# Designing a minibinder against PhoP

The target is the alkaline phosphatase synthesis transcriptional regulatory protein PhoP from Lentilactobacillus.

Target sequence: MRRYEKNDTPNQTAPVPGKNGDIETTGPFTIDHKQYKVSVSGRNLKLTPKEFELMQYLVGHENQVLSRDQLLQGVWGFDYSGQSRMVDIQIAHLREKIEPDPKTPKYLKTIRGFGYEFSTGDDDAE

Starting binder: SELDGAFMDHFSAIEEKGPDYSEFKNTALDYWDEIMAEEDDEEAWAIFRRFLRAYRRYVRRNQ

All structures and effects described here are computed predictions, untested by experiment.

## The binder's helices and their target contacts

Mutant 1 makes the replacements A6E in the binder's first helix and E42R in its third. The starting design has no reliable docked position, so the old contacts are unknown. Is this mutant predicted to weaken or strengthen association with the target?

Result: It is predicted to strengthen it, and becomes the parent, the best design so far, on which further replacements are made. E6 grazes target K103, while R42 finds no lasting partner. Opposite charges may favor E6, but such sparse contacts explain little.

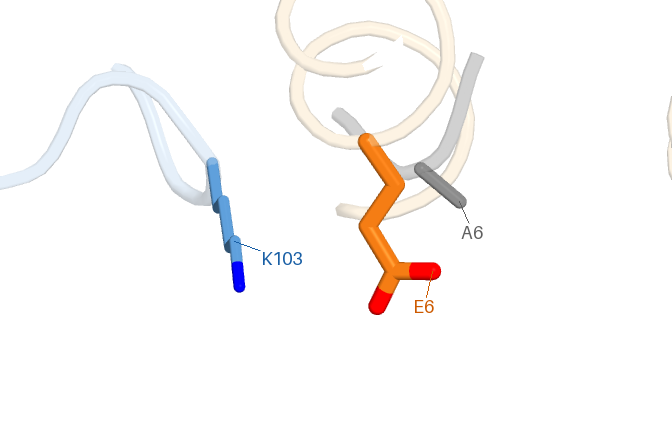
A6E near target K103, with the old side chain gray, the new one orange and target residues blue, as in all close-ups. In every panel, a dashed line is a polar contact in that particular model; the description keeps to bonds found in a majority of the models.

Mutant 2 combines M36V and E39A. In the second helix, M36 rests against target R68, T110, G115 and Y116 and forms a backbone hydrogen bond with G113. Loop residue E39 brushes target R112, G113 and F114. Would modelled binding be weaker or stronger than the parent's?

Result: Much weaker, most likely, and no reliable placement remains. Short, branched valine may fail to fill methionine's space, though E39A could contribute.

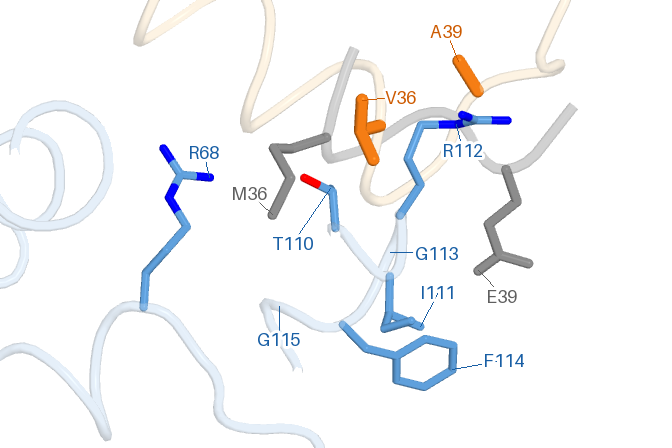
M36V and E39A, overlaid on the parent's pose, near target R68 and T110 through G115.

Mutant 3 carries M8S and F11L in the first helix. M8 lies against target D88 and A92, and F11 against I89. Would these replacements be expected to raise or lower binding?

Result: Raise it, most likely, and this is the new parent. S8 hydrogen-bonds to target R95, and L11 reaches D88, I89 and A92. Binder S12 and E15 gain contact with target A92 and I89, respectively. The smaller side chains may together let the helix settle closer.

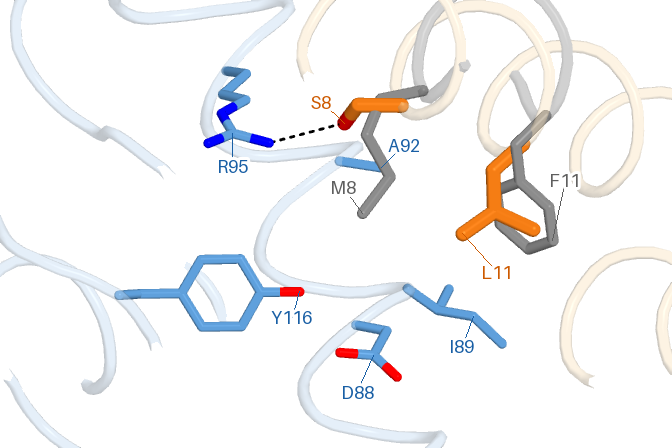
M8S and F11L with target D88, I89, A92, R95 and Y116.

Mutant 4 makes M36E alone. M36 now touches target R68, T110, R112, G115 and Y116, and keeps its backbone bond to G113. Should we expect the binder to improve?

Result: No, expect a steep decline, with no dependable bound arrangement. Despite the nearby arginines, this site seems to suit an uncharged side chain, perhaps because tucking in a carboxylate strips away its water.

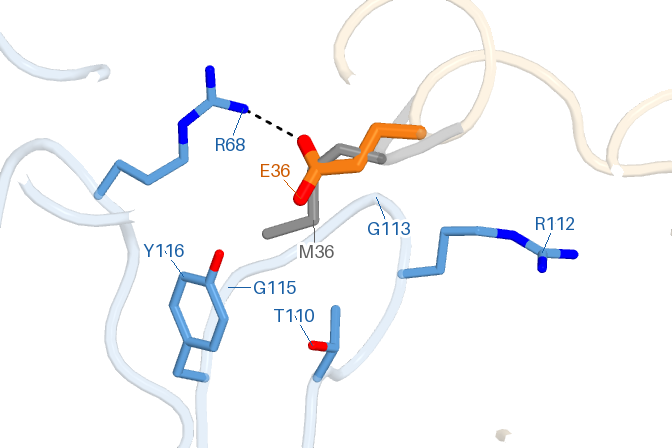
M36E among target R68, T110, R112, G113, G115 and Y116.

## Around the target's K103 and R112 loops

Mutant 5 pairs S1T at the binder's tip with A44P in the third helix. Both old residues only skim target R112. Does the pair weaken or strengthen predicted association?

Result: It weakens it greatly in the prediction, leaving the binder's position uncertain. Proline lacks the backbone NH used in helical hydrogen bonds and may distort the helix, although S1T is not tested separately.

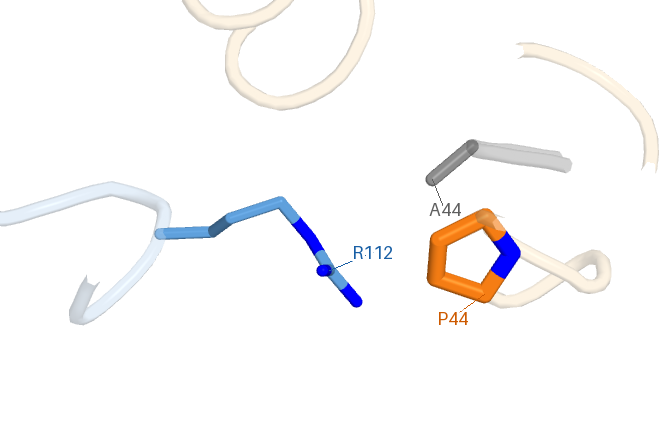
A44P, overlaid on the parent's pose, beside target R112.

Mutant 6 introduces E6W and L11Q. E6 leans on target K103 and shares a backbone hydrogen bond with it, while L11 covers target D88, I89 and A92. Would we predict weaker or stronger binding than the parent's?

Result: Far weaker, most likely, with no convincing complex. Tryptophan removes a negative charge beside lysine, and glutamine brings a polar amide to a largely nonpolar patch. Either could be responsible.

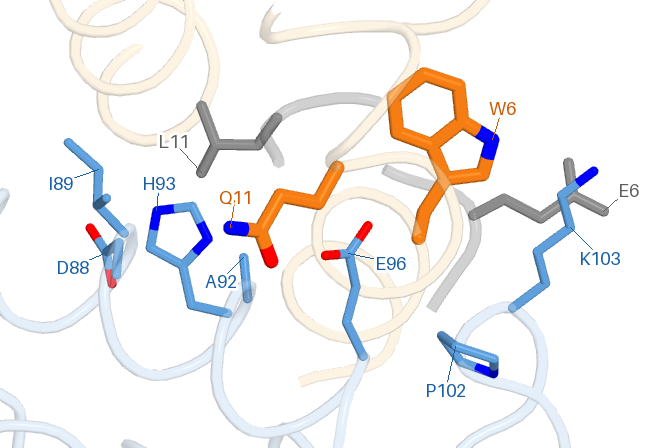
E6W and L11Q, overlaid on the parent's pose, near target D88, I89, A92 and K103.

Mutant 7 carries E2D and D9I. Near the binder's tip, E2 touches target T104. In the first helix, D9 touches target K103 but sits near the similarly charged E96. Is binding expected to rise or fall?

Result: Rise, most likely, and the mutant becomes the parent. D2 keeps the T104 contact, and I9 lies against both P102 and K103, although binder S8 loses its bond to target R95. Trading charge repulsion for nonpolar contact is a plausible reason, but E2D may share the credit.

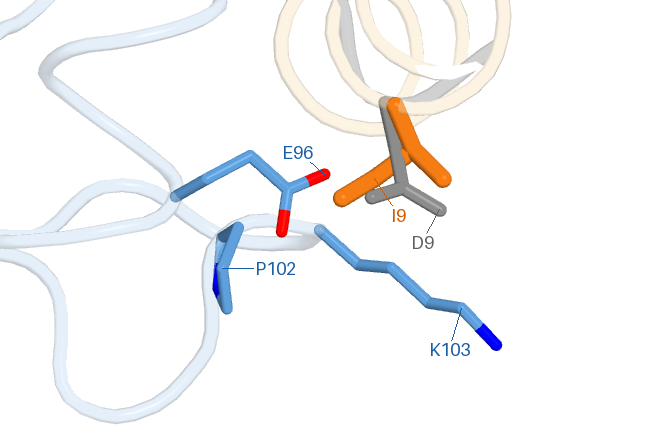
D9I with target E96, P102 and K103.

Mutant 8 combines E16M in the first helix with I35S in the second. E16 has only glancing contact with target H93, as does I35 with R112. Should we expect improvement?

Result: No, expect a large decline. M16 has no stable partner, while S35 hydrogen-bonds to R112 through both backbone and side chain. Binder W32 gains contact with target Y116, but binder D4 and M36 lose their packing against R112. The new bonds may not repay those losses, or removing isoleucine may loosen the binder's fold.

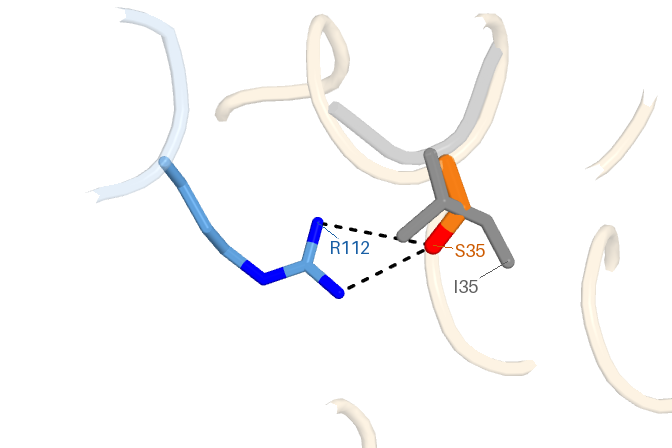
I35S beside target R112.

Mutant 9 makes I9A and A44L. I9 rests on target P102 and K103, and A44 grazes R112. Is association predicted to weaken or strengthen?

Result: It is predicted to weaken. L44 presses against R112 and the bond from binder S8 to target R95 returns, but A9 reaches only K103. Binder D4, L11 and M36 also lose packing with target R112, D88 and Y116, respectively. Alanine may be too short at position 9, or leucine may shift the binder.

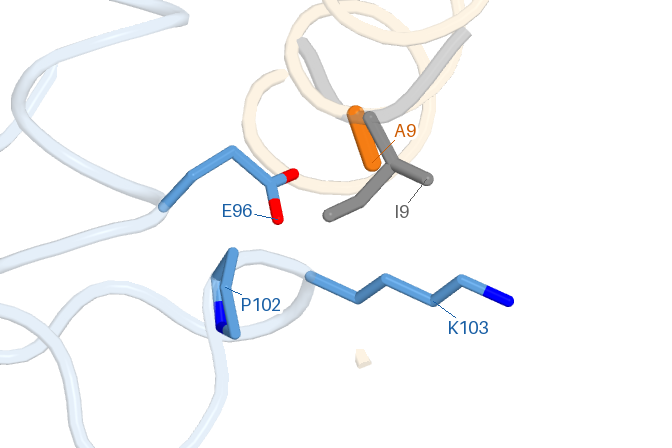
I9A near target E96, P102 and K103.

Mutant 10 makes D4G alone, early in the first helix. D4 contacts target T110 and R112, forming a salt bridge with the arginine. Would the mutant be expected to bind more weakly or more strongly than the parent?

Result: More strongly, most likely, so it becomes the parent. G4 only brushes target R95 and T110, and binder M36 loses contact with target R68 and Y116. These losses do not explain the gain. Possibly a side chain at position 4 crowds the interface.

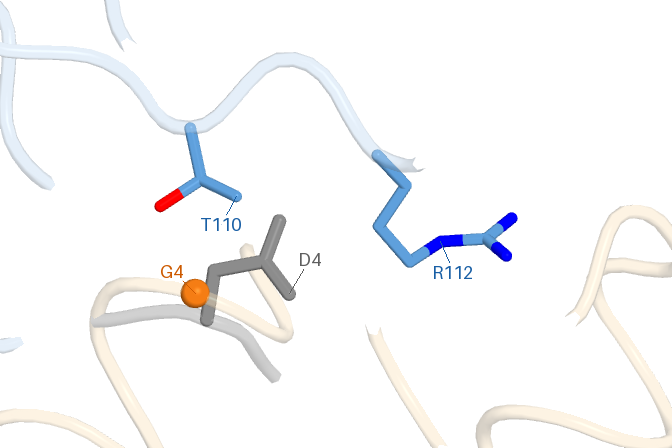
D4G beside target T110 and R112.

## Along the target's D88 to E96 helix and its neighbors

Mutant 11 carries S12V and A13E in the first helix. S12 touches target E96, while A13 has no consistent target contact. Would the pair be expected to raise or lower binding?

Result: Raise it, most likely, giving a new parent. V12 spans target A92, H93 and E96, and E13 stays out of contact. Binder S8 regains its bond to target R95, while binder E15 loses packing against H93. Valine's broader nonpolar contact is the likeliest explanation, though it is not isolated.

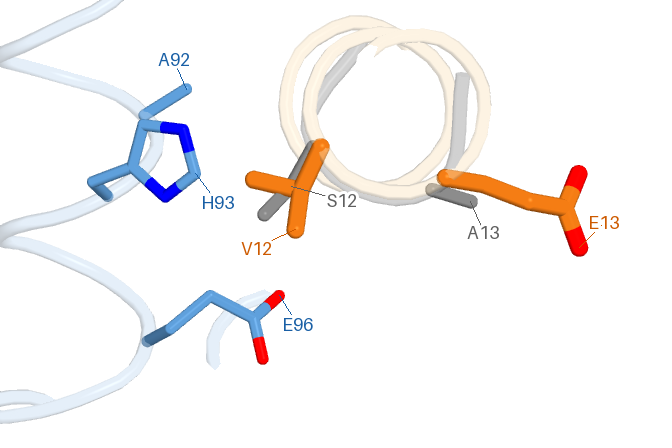
S12V and A13E with target A92, H93 and E96.

Mutant 12 introduces G5Y and M36Y. In the first helix, G5 lightly touches target R95, P102, K103 and P105. M36 lies on target T110 and R112, with its backbone bonded to G113. Should we expect a better binder?

Result: No, expect a decline. Y5 spreads over target R95, E99 and D101 through P105, bonding to the D101 backbone. Y36 touches target R68, R112, G113 and G115, keeps the G113 bond and adds one to the G115 backbone. However, binder E6, S8 and I9 lose interactions with target K103, R95 and P102, respectively, and binder E16 nears the like-charged target E96. The rings may gain contacts by displacing the first helix.

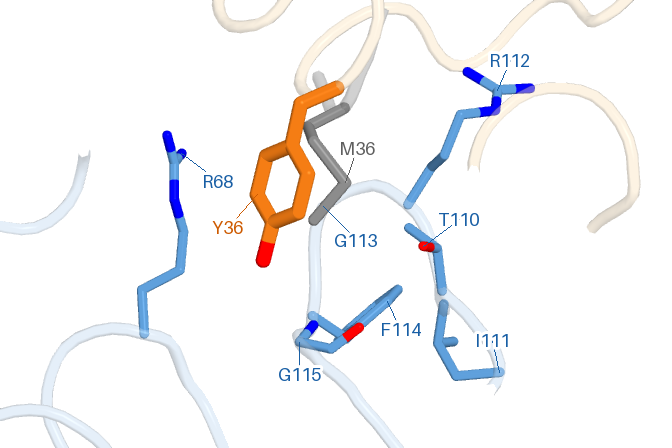
M36Y among target R68 and T110 through G115.

Mutant 13 pairs G4A with L11F. G4 skims target R95 and T110, and L11 sits against I89 and A92. Does this weaken or strengthen the modelled association?

Result: It weakens it in the model. A4 meets T110, and F11 adds D88 to leucine's contacts. Binder E15 regains packing with target H93, but binder E6 loses it with K103, and binder S8 parts from A92 and R95. Extra bulk at either position may lift the helix.

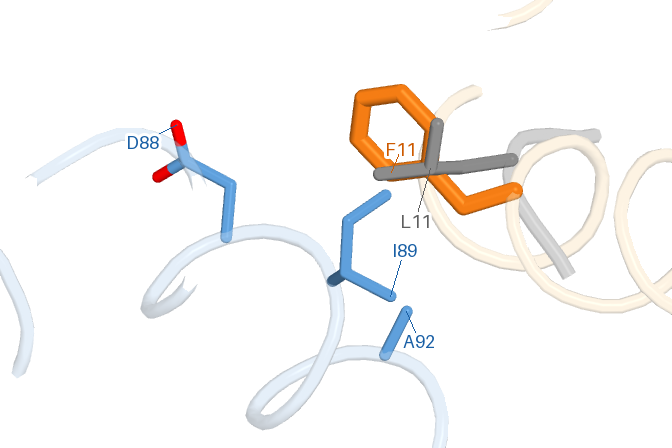
L11F with target D88, I89 and A92.

Mutant 14 makes L11E and E15D. L11 covers target I89 and A92, and E15, a turn further along, hydrogen-bonds to H93. Would predicted binding be weaker or stronger than the parent's?

Result: Much weaker, most likely, and the docking becomes unreliable. E11 would put a charge on a nonpolar patch beside the acidic target D88, and the shorter D15 may not reach H93.

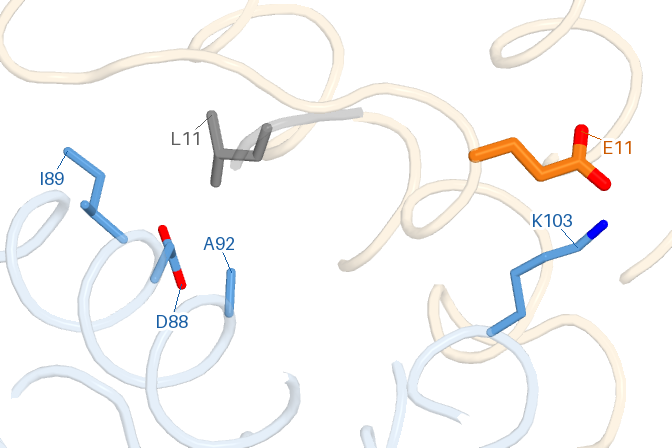
L11E, overlaid on the parent's pose, near target D88, I89, A92 and K103.

Mutant 15 combines G4Q and W32E. G4 lies just within reach of target R95 and T110. In the second helix, W32 rests on target D88 and T110 and hydrogen-bonds to Y116. Should binding be expected to rise or fall?

Result: Fall sharply, most likely, with no trustworthy placement. Glutamate gives up the broad ring and may repel D88, while glutamine may crowd position 4.

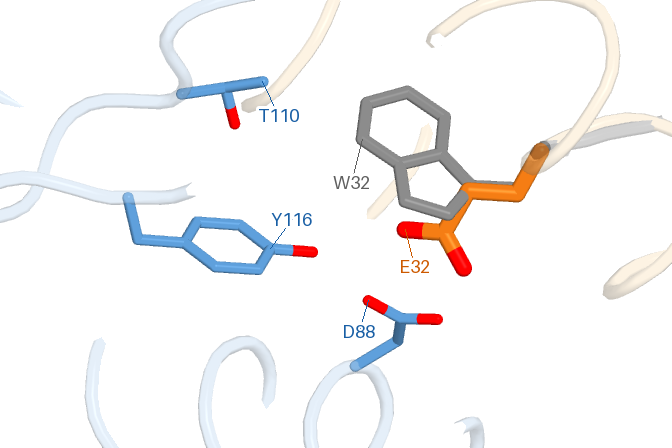
W32E, overlaid on the parent's pose, near target D88, T110 and Y116.

Mutant 16 makes E39D alone, in the loop after the second helix. E39 brushes target R112. Should we expect improvement?

Result: No, expect no meaningful change, and the parent stays. D39 touches R112 just as lightly, so shortening this peripheral side chain while keeping its charge seems to matter little.

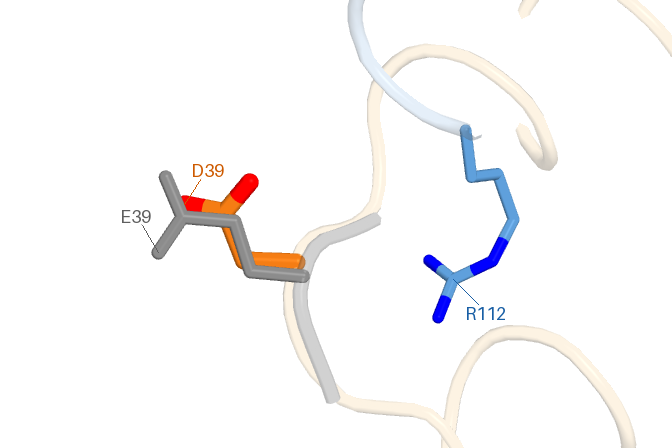
E39D beside target R112.

Mutant 17 carries V12R and L29W. V12 nestles against target A92, H93 and E96, and L29, in the second helix, against target R85 and I89. Is the pair predicted to weaken or strengthen association?

Result: It is predicted to weaken it greatly, and no binding position is well supported. Arginine could in principle pair with E96, but either larger side chain may overfill its site.

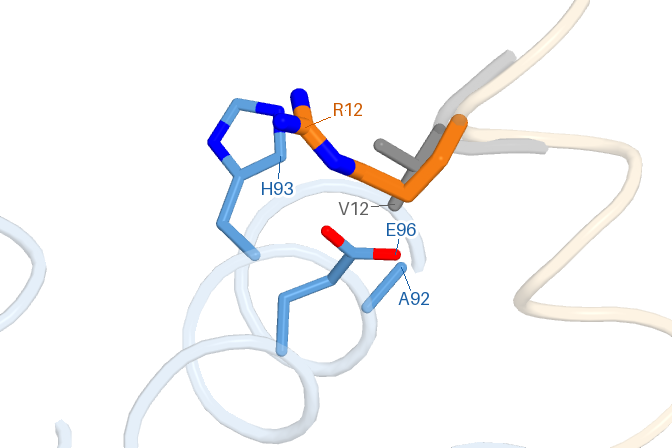
V12R near target A92, H93 and E96.

## What the target wants from a binder

The best design is mutant 11, which carries E2D, D4G, A6E, M8S, D9I, F11L, S12V, A13E and E42R. It is predicted to bind far better than the start, with a confidently modelled interface.

Final binder: SDLGGEFSIHLVEIEEKGPDYSEFKNTALDYWDEIMAEEDDREAWAIFRRFLRAYRRYVRRNQ

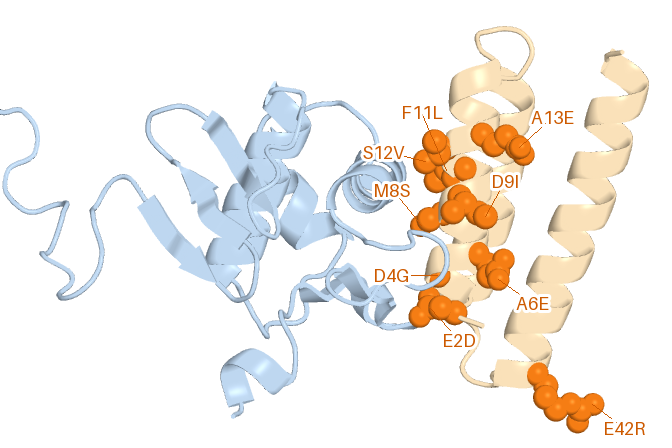
The final complex, with the target pale blue, the binder pale orange and side chains that differ from the start shown as orange spheres.

The predictions favor moderately sized nonpolar side chains along the first helix: I9 against target P102 and K103, L11 against I89 and A92, and V12 against A92, H93 and E96. They also favor small residues nearby, with glycine at position 4 and S8 bonding to target R95. In the second helix, they favor keeping L29 on target R85 and I89, W32 on D88 and T110 with its bond to Y116, and the flexible, uncharged M36 on T110 and R112 with its backbone bond to G113.

Acidic binder residues complete the modelled interface. E6 touches target K103 and E15 bonds to H93. D30 pairs with target R85, D33 with R68 and R85, and D41 with R112, although those three are never varied.

The predictions argue most directly against glutamate at position 36 and aspartate at position 4. Paired replacements also suggest avoiding polar side chains at 11, an acid at 9 or 32, proline at 44, and added bulk at 4, 5, 11, 12, 29 or 36. Extra contacts appear to help only when the rest of the binder stays seated.